Side-chain swaps in a minibinder against a DUF2383 protein

The starting design was a 79-residue minibinder with two helices, laid against the DUF2383 domain-containing protein of Latilactobacillus sakei.

Target sequence: MLSQTETLSSVTYIMRCNQVIEKLLVFDTVFNEYTQTCRNIVLGRCLVNENLHSLKKYFQKNLVNLRHFVELIESINPPSYFTETNQRLKEAFRGYAESVEKMLSIIETENDSLILEKLQEIRQIQKDYCHQINEALADVVKLG

Starting binder: MSEEERRIEKEIEAVFEMLSAALDMDEKIDRIIEELSKSGGDNTKKELLYFFQQRRRVREIIYALAEALRELRERLARR

Computed backbone of the complex, before any changes:
Amino acid sequence: MLSQTETLSSVTYIMRCNQVIEKLLVFDTVFNEYTQTCRNIVLGRCLVNENLHSLKKYFQKNLVNLRHFVELIESINPPSYFTETNQRLKEAFRGYAESVEKMLSIIETENDSLILEKLQEIRQIQKDYCHQINEALADVVKLG
Amino acid sequence: MSEEERRIEKEIEAVFEMLSAALDMDEKIDRIIEELSKSGGDNTKKELLYFFQQRRRVREIIYALAEALRELRERLARR
């Protein structure tokens, strides 16, 4: 299987980075809502047939899309000037995806249960990776 | 369970389904844009503009659905 990645011009790379932050916002908006829904279910603030099992399926579906997005980010071949910054971006996105995987793993579908402290801890890790992504992208703009 | 609570419950379920569909649409549009960008022909510029506009609209819908869900849950919690 052959994959060709061409080195991007600085202008093209900066444009791709802007697209990357826009897509991150979509993912983070959705995962934030899912996290709030998990919290509400555990606290008994659901007056509807909500359960962690169906929400876990929602997480799983969006994790597939996130993994694909991470693969696209990892295929970017930056101009040499941005190599270190691009490496930080790739690592932070991979960490973000791993934190979503970890959140999915703490949902106990057999017991329909979730430990709120772990949920909050993992969500904070997700926010930390979002911060690292934003810092890397800000450095791209500064260097550009 | 009150009739209003039952109605809010159905709305929450519908919003979850619509959000999932909007995310699927956003993913499909992103893939189309990526493929058009790789082909790079002059013929694709109008198509790229069209899909950029559709992506913007889909993302506005995603954000609105997330906000609607939050608002519906607050209403349900207040009873």

On the binder's first helix, Phe16 rested against target Tyr34, Thr37 and Tyr58, and a run of acidic residues paired with target Lys23 and Lys61. The second helix lay along target Leu25, Val26, Thr29 and Glu33. All structures and outcomes here were computed, and no affinity was measured. Each trial was built on and compared with the best design so far, called the current lead. Swaps always refer to binder positions.

Trial 1 made E9F/R73L. Binder Glu9 had grazed target Leu47 and Val48, and binder Arg73 had rested on target Thr37. The predicted effect was strongly negative. No reliable pose emerged, so contacts could not show which new hydrophobic side chain was responsible.

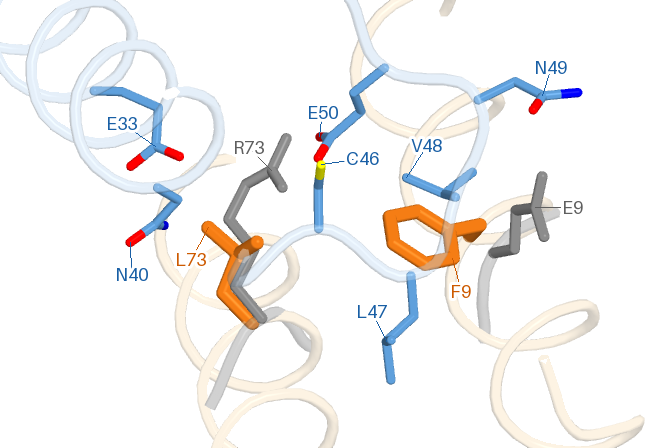
E9F/R73L laid onto the starting pose near target Glu33, Asn40 and Leu47, with old side chains gray, new ones orange and target residues blue. In every panel, a dashed line is a polar contact in that particular model; only those that persist from model to model count as bonds in the text.

Trial 2 tried R70Q/L76E. Binder Arg70 had brushed target Glu33, while binder Leu76 lay against target Leu47. The predicted effect was neutral. The glutamine had no lasting contact and the glutamate just reached target Arg45, suggesting that neither original contact was essential.

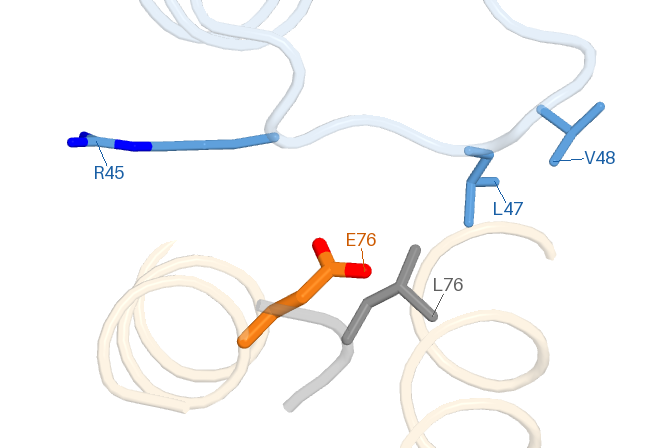
L76E beside target Arg45, Leu47 and Val48.

In trial 3, L19I/L48M changed a leucine that skimmed target Val30 and Tyr58 and another with no regular partner. The predicted effect was strongly positive, and this became the current lead. Binder Ile19 settled onto target Val30, and binder Glu13, Glu17 and Leu23 gained packing on target Ser54, Tyr58 and Asn62. Met48 still had no steady contact, so the branched isoleucine may have seated the first helix better, though it was not tested alone.

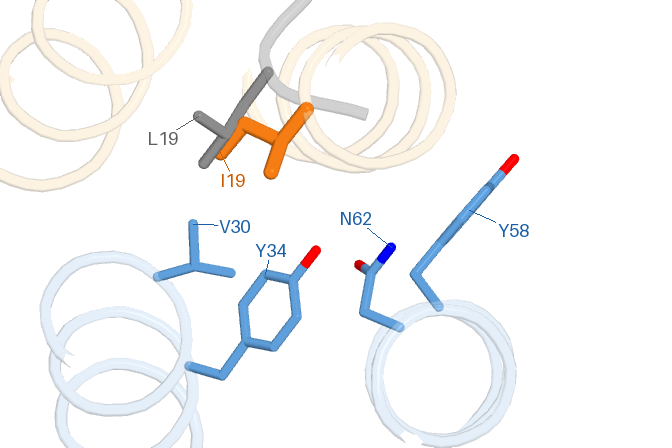
L19I among target Val30, Tyr34, Tyr58 and Asn62.

Trial 4 combined F16M/E34D/R59H. Binder Phe16 had packed on target Tyr34, Thr37, Leu55 and Tyr58, and binder Glu34 had paired with target Arg16. Binder Arg59 had lain on target Val26 and paired with Glu22, but sat close to the like-charged Lys23. The predicted effect was positive, and all three swaps were kept. Met16 traded target Thr37 for Ser54, Asp34 kept the salt bridge and added target Leu72, and His59 packed on target Glu22 and Val26. A more flexible side chain at 16 and less repulsion at 59 were both plausible contributors.

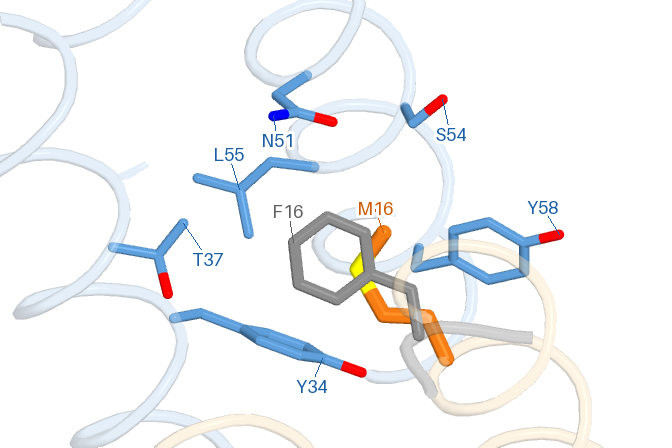
F16M with target Tyr34, Ser54, Leu55 and Tyr58.

Trial 5 was E5K/I33A. Binder Glu5 had no steady partner, and binder Ile33 only skimmed target Arg16 and Gln19. The prediction hardly moved. Neither replacement held a contact, consistent with both positions lying outside the main interface.

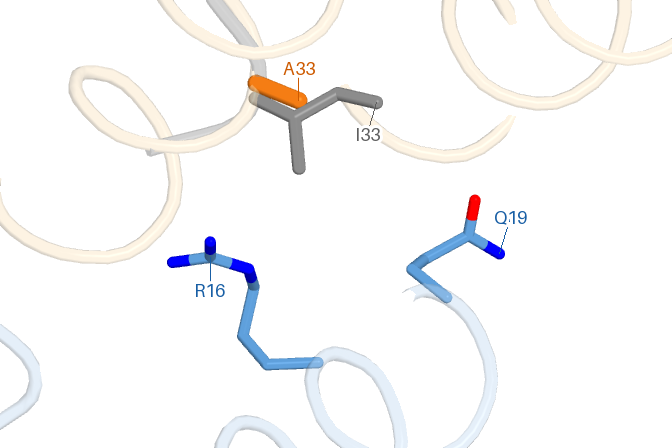
I33A near target Arg16 and Gln19.

Trial 6 introduced S37H/A66T. Binder Ser37 had hydrogen-bonded to target Arg16, and binder Ala66 had lightly touched target Thr29 and Glu33. A large negative effect was predicted. His37 lost the hydrogen bond, Thr66 pressed against target Thr29, Val30 and Glu33, and binder Met16 left target Ser54 and Leu55. Extra bulk at either site may have shifted the helices.

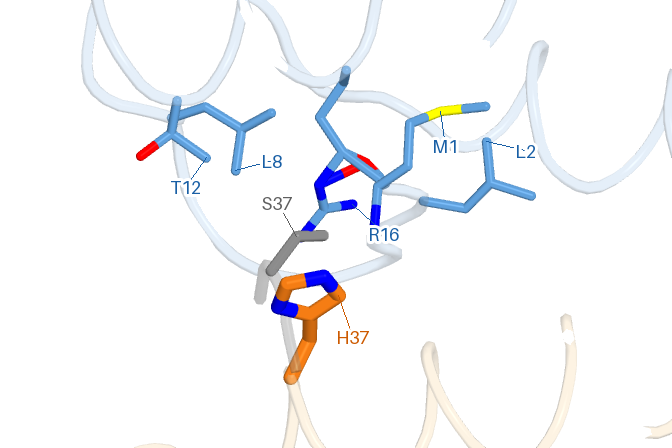
S37H near target Leu8, Thr12 and Arg16.

Trial 7 paired L23H/R70Q, replacing a leucine on target Asn62 and an arginine on target Glu33. The predicted effect was sharply negative, with no dependable pose. R70Q had been tolerated in an earlier background, so suspicion fell on the polar histidine, placed near the target's hydrophobic Val26, Phe27 and Val30.

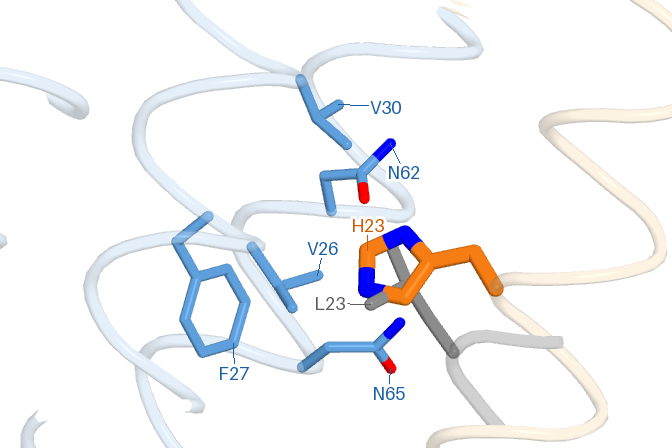
L23H with target Val26, Phe27, Val30 and Asn62.

In trial 8 the swaps were E27N/D30Y. Binder Glu27 had hydrogen-bonded to target Asn65 and His68. Binder Asp30 had paired with target Lys23, bonded to Gln19 and rested on Phe69. The predicted effect was negative. Asn27 bonded to target Lys23 and Asn65, and Tyr30 spread across target Arg16, Gln19, Phe69 and Leu72. The added packing apparently did not repay the lost salt bridge and His68 contact.

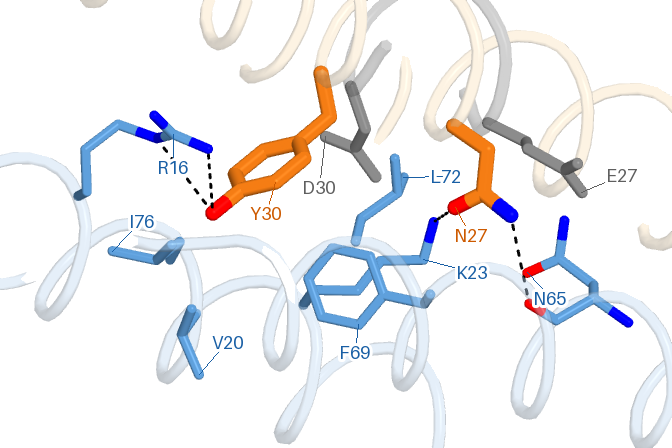
E27N/D30Y among target Arg16, Lys23, Asn65, Phe69 and Leu72.

Trial 9 made Y63S/R73S. Binder Tyr63 had covered target Leu25, Val26 and Thr29, and binder Arg73 had leaned on target Thr37. The predicted effect was negligible. Ser63 lost the packing, while Ser73 stayed on target Thr37 and bonded to Asn40. Either the ring mattered little or the new bond offset its loss.

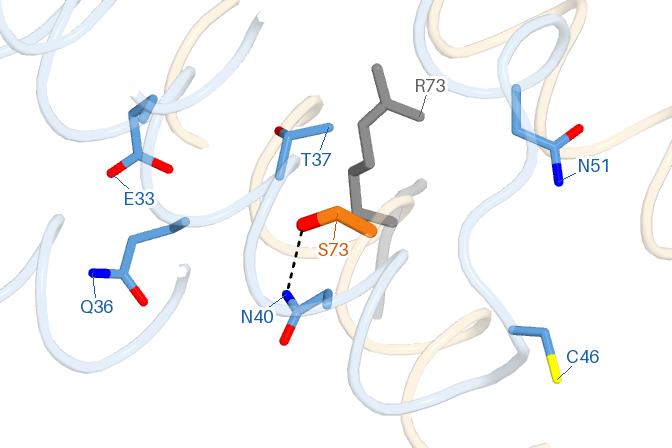
R73S beside target Glu33, Thr37 and Asn40.

Trial 10 tested F52N/A77W. Binder Phe52 had lain on target Met15 and Gln19, and binder Ala77 on target Arg45. No real change was predicted. Asn52 only grazed target Met15 and Trp77 found no stable partner, so both original contacts seemed dispensable.

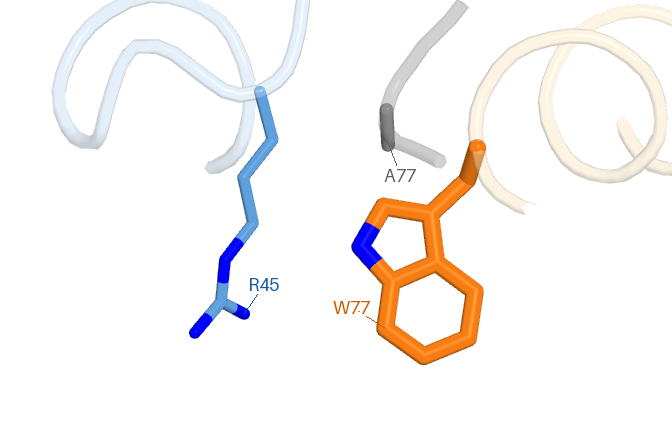
A77W near target Arg45.

Trial 11 brought E9M/L23F/L69M. Binder Glu9 had touched target Leu47 and Asn51 near the like-charged Glu50. Binder Leu23 had sat on target Asn62, and binder Leu69 on target Tyr34. The predicted effect was again neutral. Met9 met target Cys46 and Asn51, Phe23 added target Val26, Phe27, Val30 and Asn65, and Met69 added target Glu33 and Thr37. These sites evidently had room for larger hydrophobic groups, but the extra contact brought no net gain.

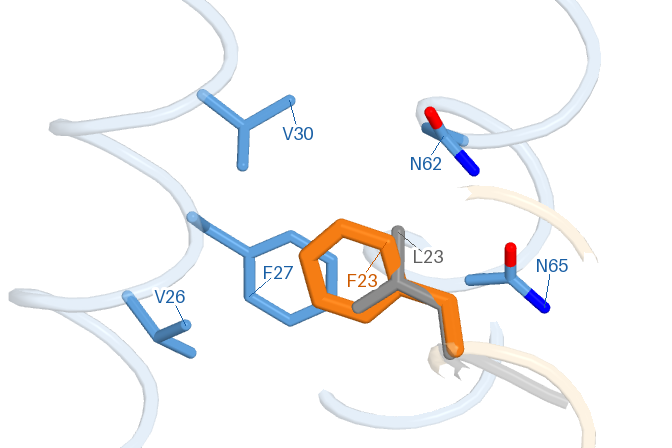
L23F among target Val26, Phe27, Val30, Asn62 and Asn65.

In trial 12, S20N/A77S altered a serine against target Tyr58 and an alanine against target Arg45. The prediction stayed level. Asn20 packed on target Tyr58 and Lys61 and bonded to Asn62, while Ser77 made only glancing contact. Either small polar residue appeared to suit position 20.

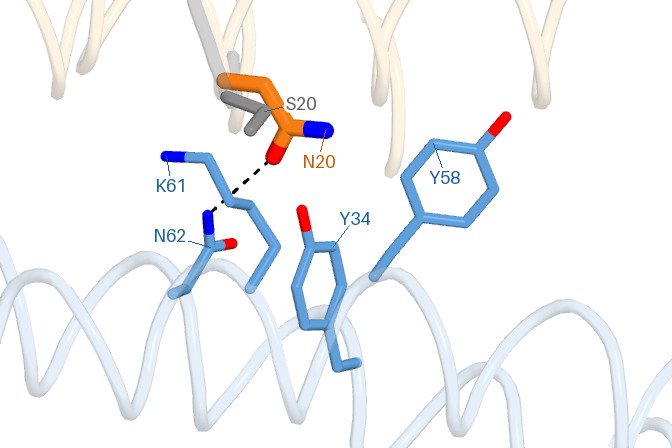
S20N with target Tyr58, Lys61 and Asn62.

Trial 13 was D30W/D34G. Binder Asp30 had formed a salt bridge with target Lys23, and binder Asp34 with target Arg16. The predicted effect came out negative. Trp30 covered target Arg16, Gln19, Val20, Phe69 and Leu72, but Gly34 scarcely reached the target. Both salt bridges were gone, a likely cost, and glycine may also have loosened the helix.

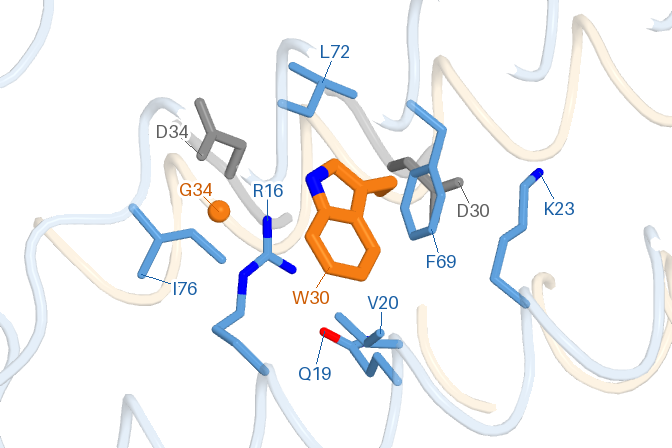
D30W/D34G near target Arg16, Lys23, Phe69 and Leu72.

Trial 14 made F52L/L69A, changing the binder's phenylalanine on target Met15 and Gln19 and its leucine on target Tyr34. The predicted effect was negative and large. Leu52 only brushed target Gln19, and Ala69 lost target Tyr34. Since asparagine had been tolerated at 52 and methionine at 69, the missing hydrophobic bulk at 69 was the likelier cause.

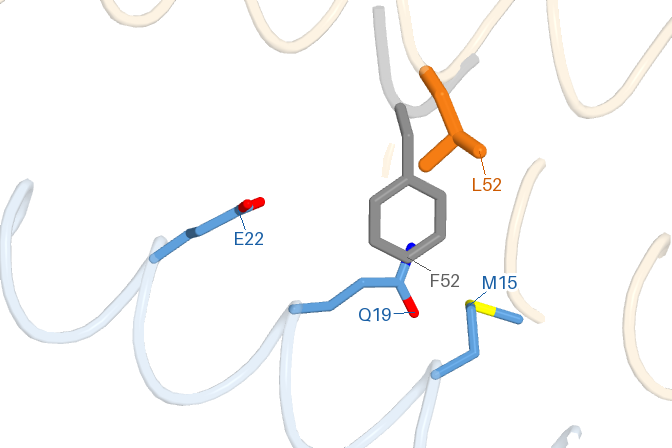
F52L beside target Met15, Gln19 and Glu22.

Trial 15 tried L49P/Y63F. Binder Leu49 had touched target Met15, and binder Tyr63 had covered target Leu25, Val26 and Thr29. The predicted effect was close to nil. Phe63 kept the same packing, so the hydroxyl seemed unnecessary. Pro49 lost its contact, and the model gave no clear reason why a helix-breaking residue was tolerated.

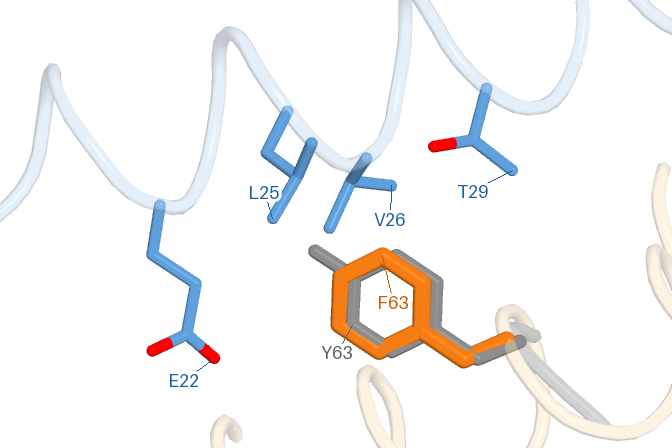
Y63F against target Leu25, Val26 and Thr29.

Trial 16 combined M16I/F52Y. Binder Met16 had reached target Tyr34, Ser54, Leu55 and Tyr58, and binder Phe52 had rested on target Met15 and Gln19. A negative effect was predicted. Ile16 kept only the tyrosines, and Tyr52 only target Met15. With position 52 having accepted asparagine, isoleucine's shorter reach was a reasonable suspect.

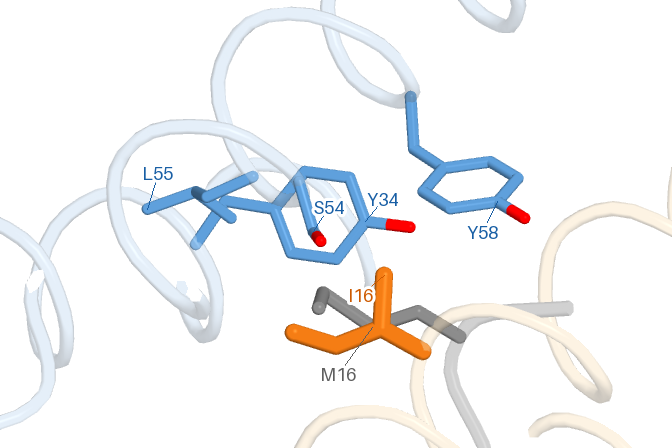
M16I among target Tyr34, Ser54, Leu55 and Tyr58.

Trial 17 introduced M16W/D30H/D34Y. Binder Met16 had sat between target Tyr34 and Tyr58, while the two aspartates had paired with target Lys23 and Arg16. The predicted effect was heavily negative. Trp16 gained target Glu33 but lost Ser54. His30 and Tyr34 of the binder both packed on target Leu72, and neither formed a salt bridge. Lost charge pairing fitted the other results at 30 and 34, and tryptophan's bulk may have added to the cost.

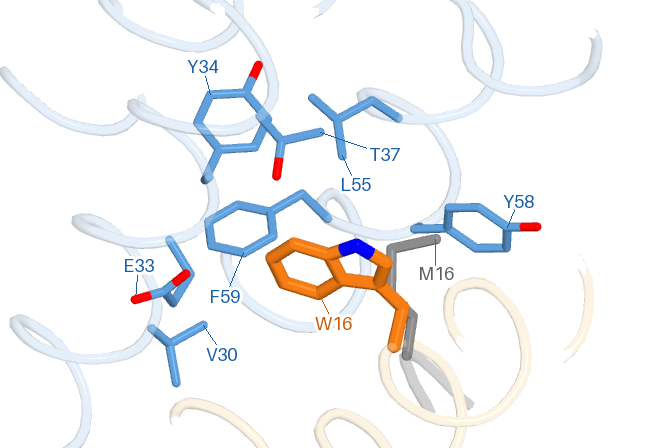
M16W near target Glu33, Tyr34, Leu55 and Tyr58.

In trial 18 the swaps were I19L/E27Q/R31N. Binder Ile19 had packed on target Val30, binder Glu27 had bonded to target Asn65 and His68, and binder Arg31 had grazed target His68 and Leu72. The predicted effect was strongly negative, and no trustworthy pose remained. Undoing the isoleucine and neutralizing Glu27 were both candidates, though the starting design had held a pose with Leu19.

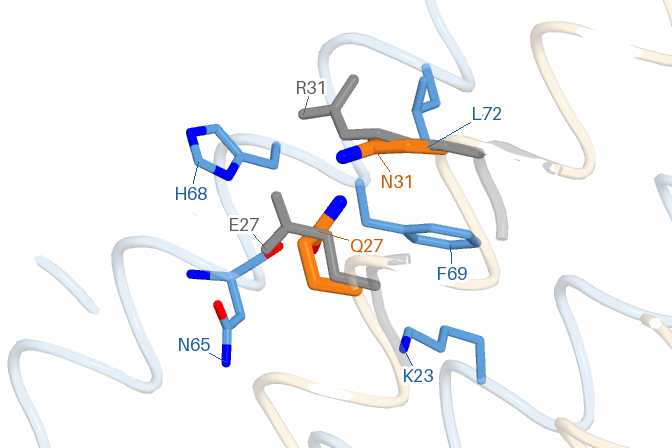
E27Q/R31N near target Asn65, His68 and Leu72.

Trial 19 made E9A/K45I. Binder Glu9 had lain against target Leu47 and Asn51, close to the acidic Glu50, and binder Lys45 had no steady partner. The predicted effect was positive, and the variant became the current lead. Ala9 bonded through its backbone to target Asn51, and Ile45 packed on target Met15. Removing the charge at 9 had brought no gain in the earlier combinations, so alanine's small size or the new hydrophobic contact seemed the better explanation.

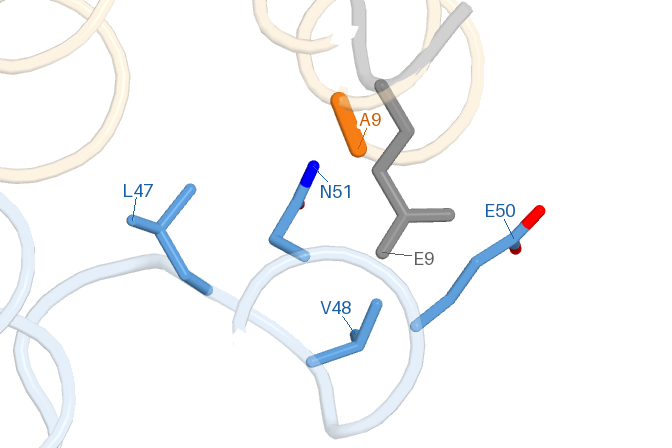
E9A beside target Leu47, Glu50 and Asn51.

This design was the best overall. It carried E9A/F16M/L19I/E34D/K45I/L48M/R59H, had a confidently modelled interface and was predicted to be far better than the start.

Final binder: MSEEERRIAKEIEAVMEMISAALDMDEKIDRIIDELSKSGGDNTIKEMLYFFQQRRRVHEIIYALAEALRELRERLARR

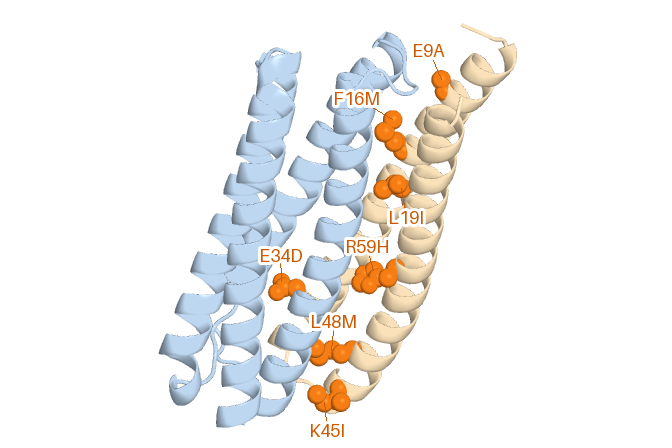
The whole final complex, with the target pale blue, the binder pale orange and side chains that differ from the start as orange spheres.

Because the swaps came in groups, the lessons remain inferences. The predictions favor a well-fitted hydrophobic center on the binder's first helix: flexible methionine at 16 among target Tyr34, Leu55 and Tyr58, isoleucine at 19 on target Val30, and leucine or phenylalanine at 23. Farther along, they favor acids, with binder Asp30 and Asp34 facing target Lys23 and Arg16 and binder Glu27 bonding to target Asn65 and His68. On the second helix, they favor leucine or methionine at 69 against target Tyr34. Small alanine at 9, histidine at 59 and the hydrophobic Ile45 and Met48 on target Met15 all accompanied predicted gains, while binder positions 5, 33, 63, 76 and 77 looked permissive.

The predictions disfavor trading the binder's acids for aromatic rings, even when packing increases. Other changes to avoid are isoleucine or tryptophan at 16, histidine at 23, alanine at 69, and enlarging 37 and 66 together.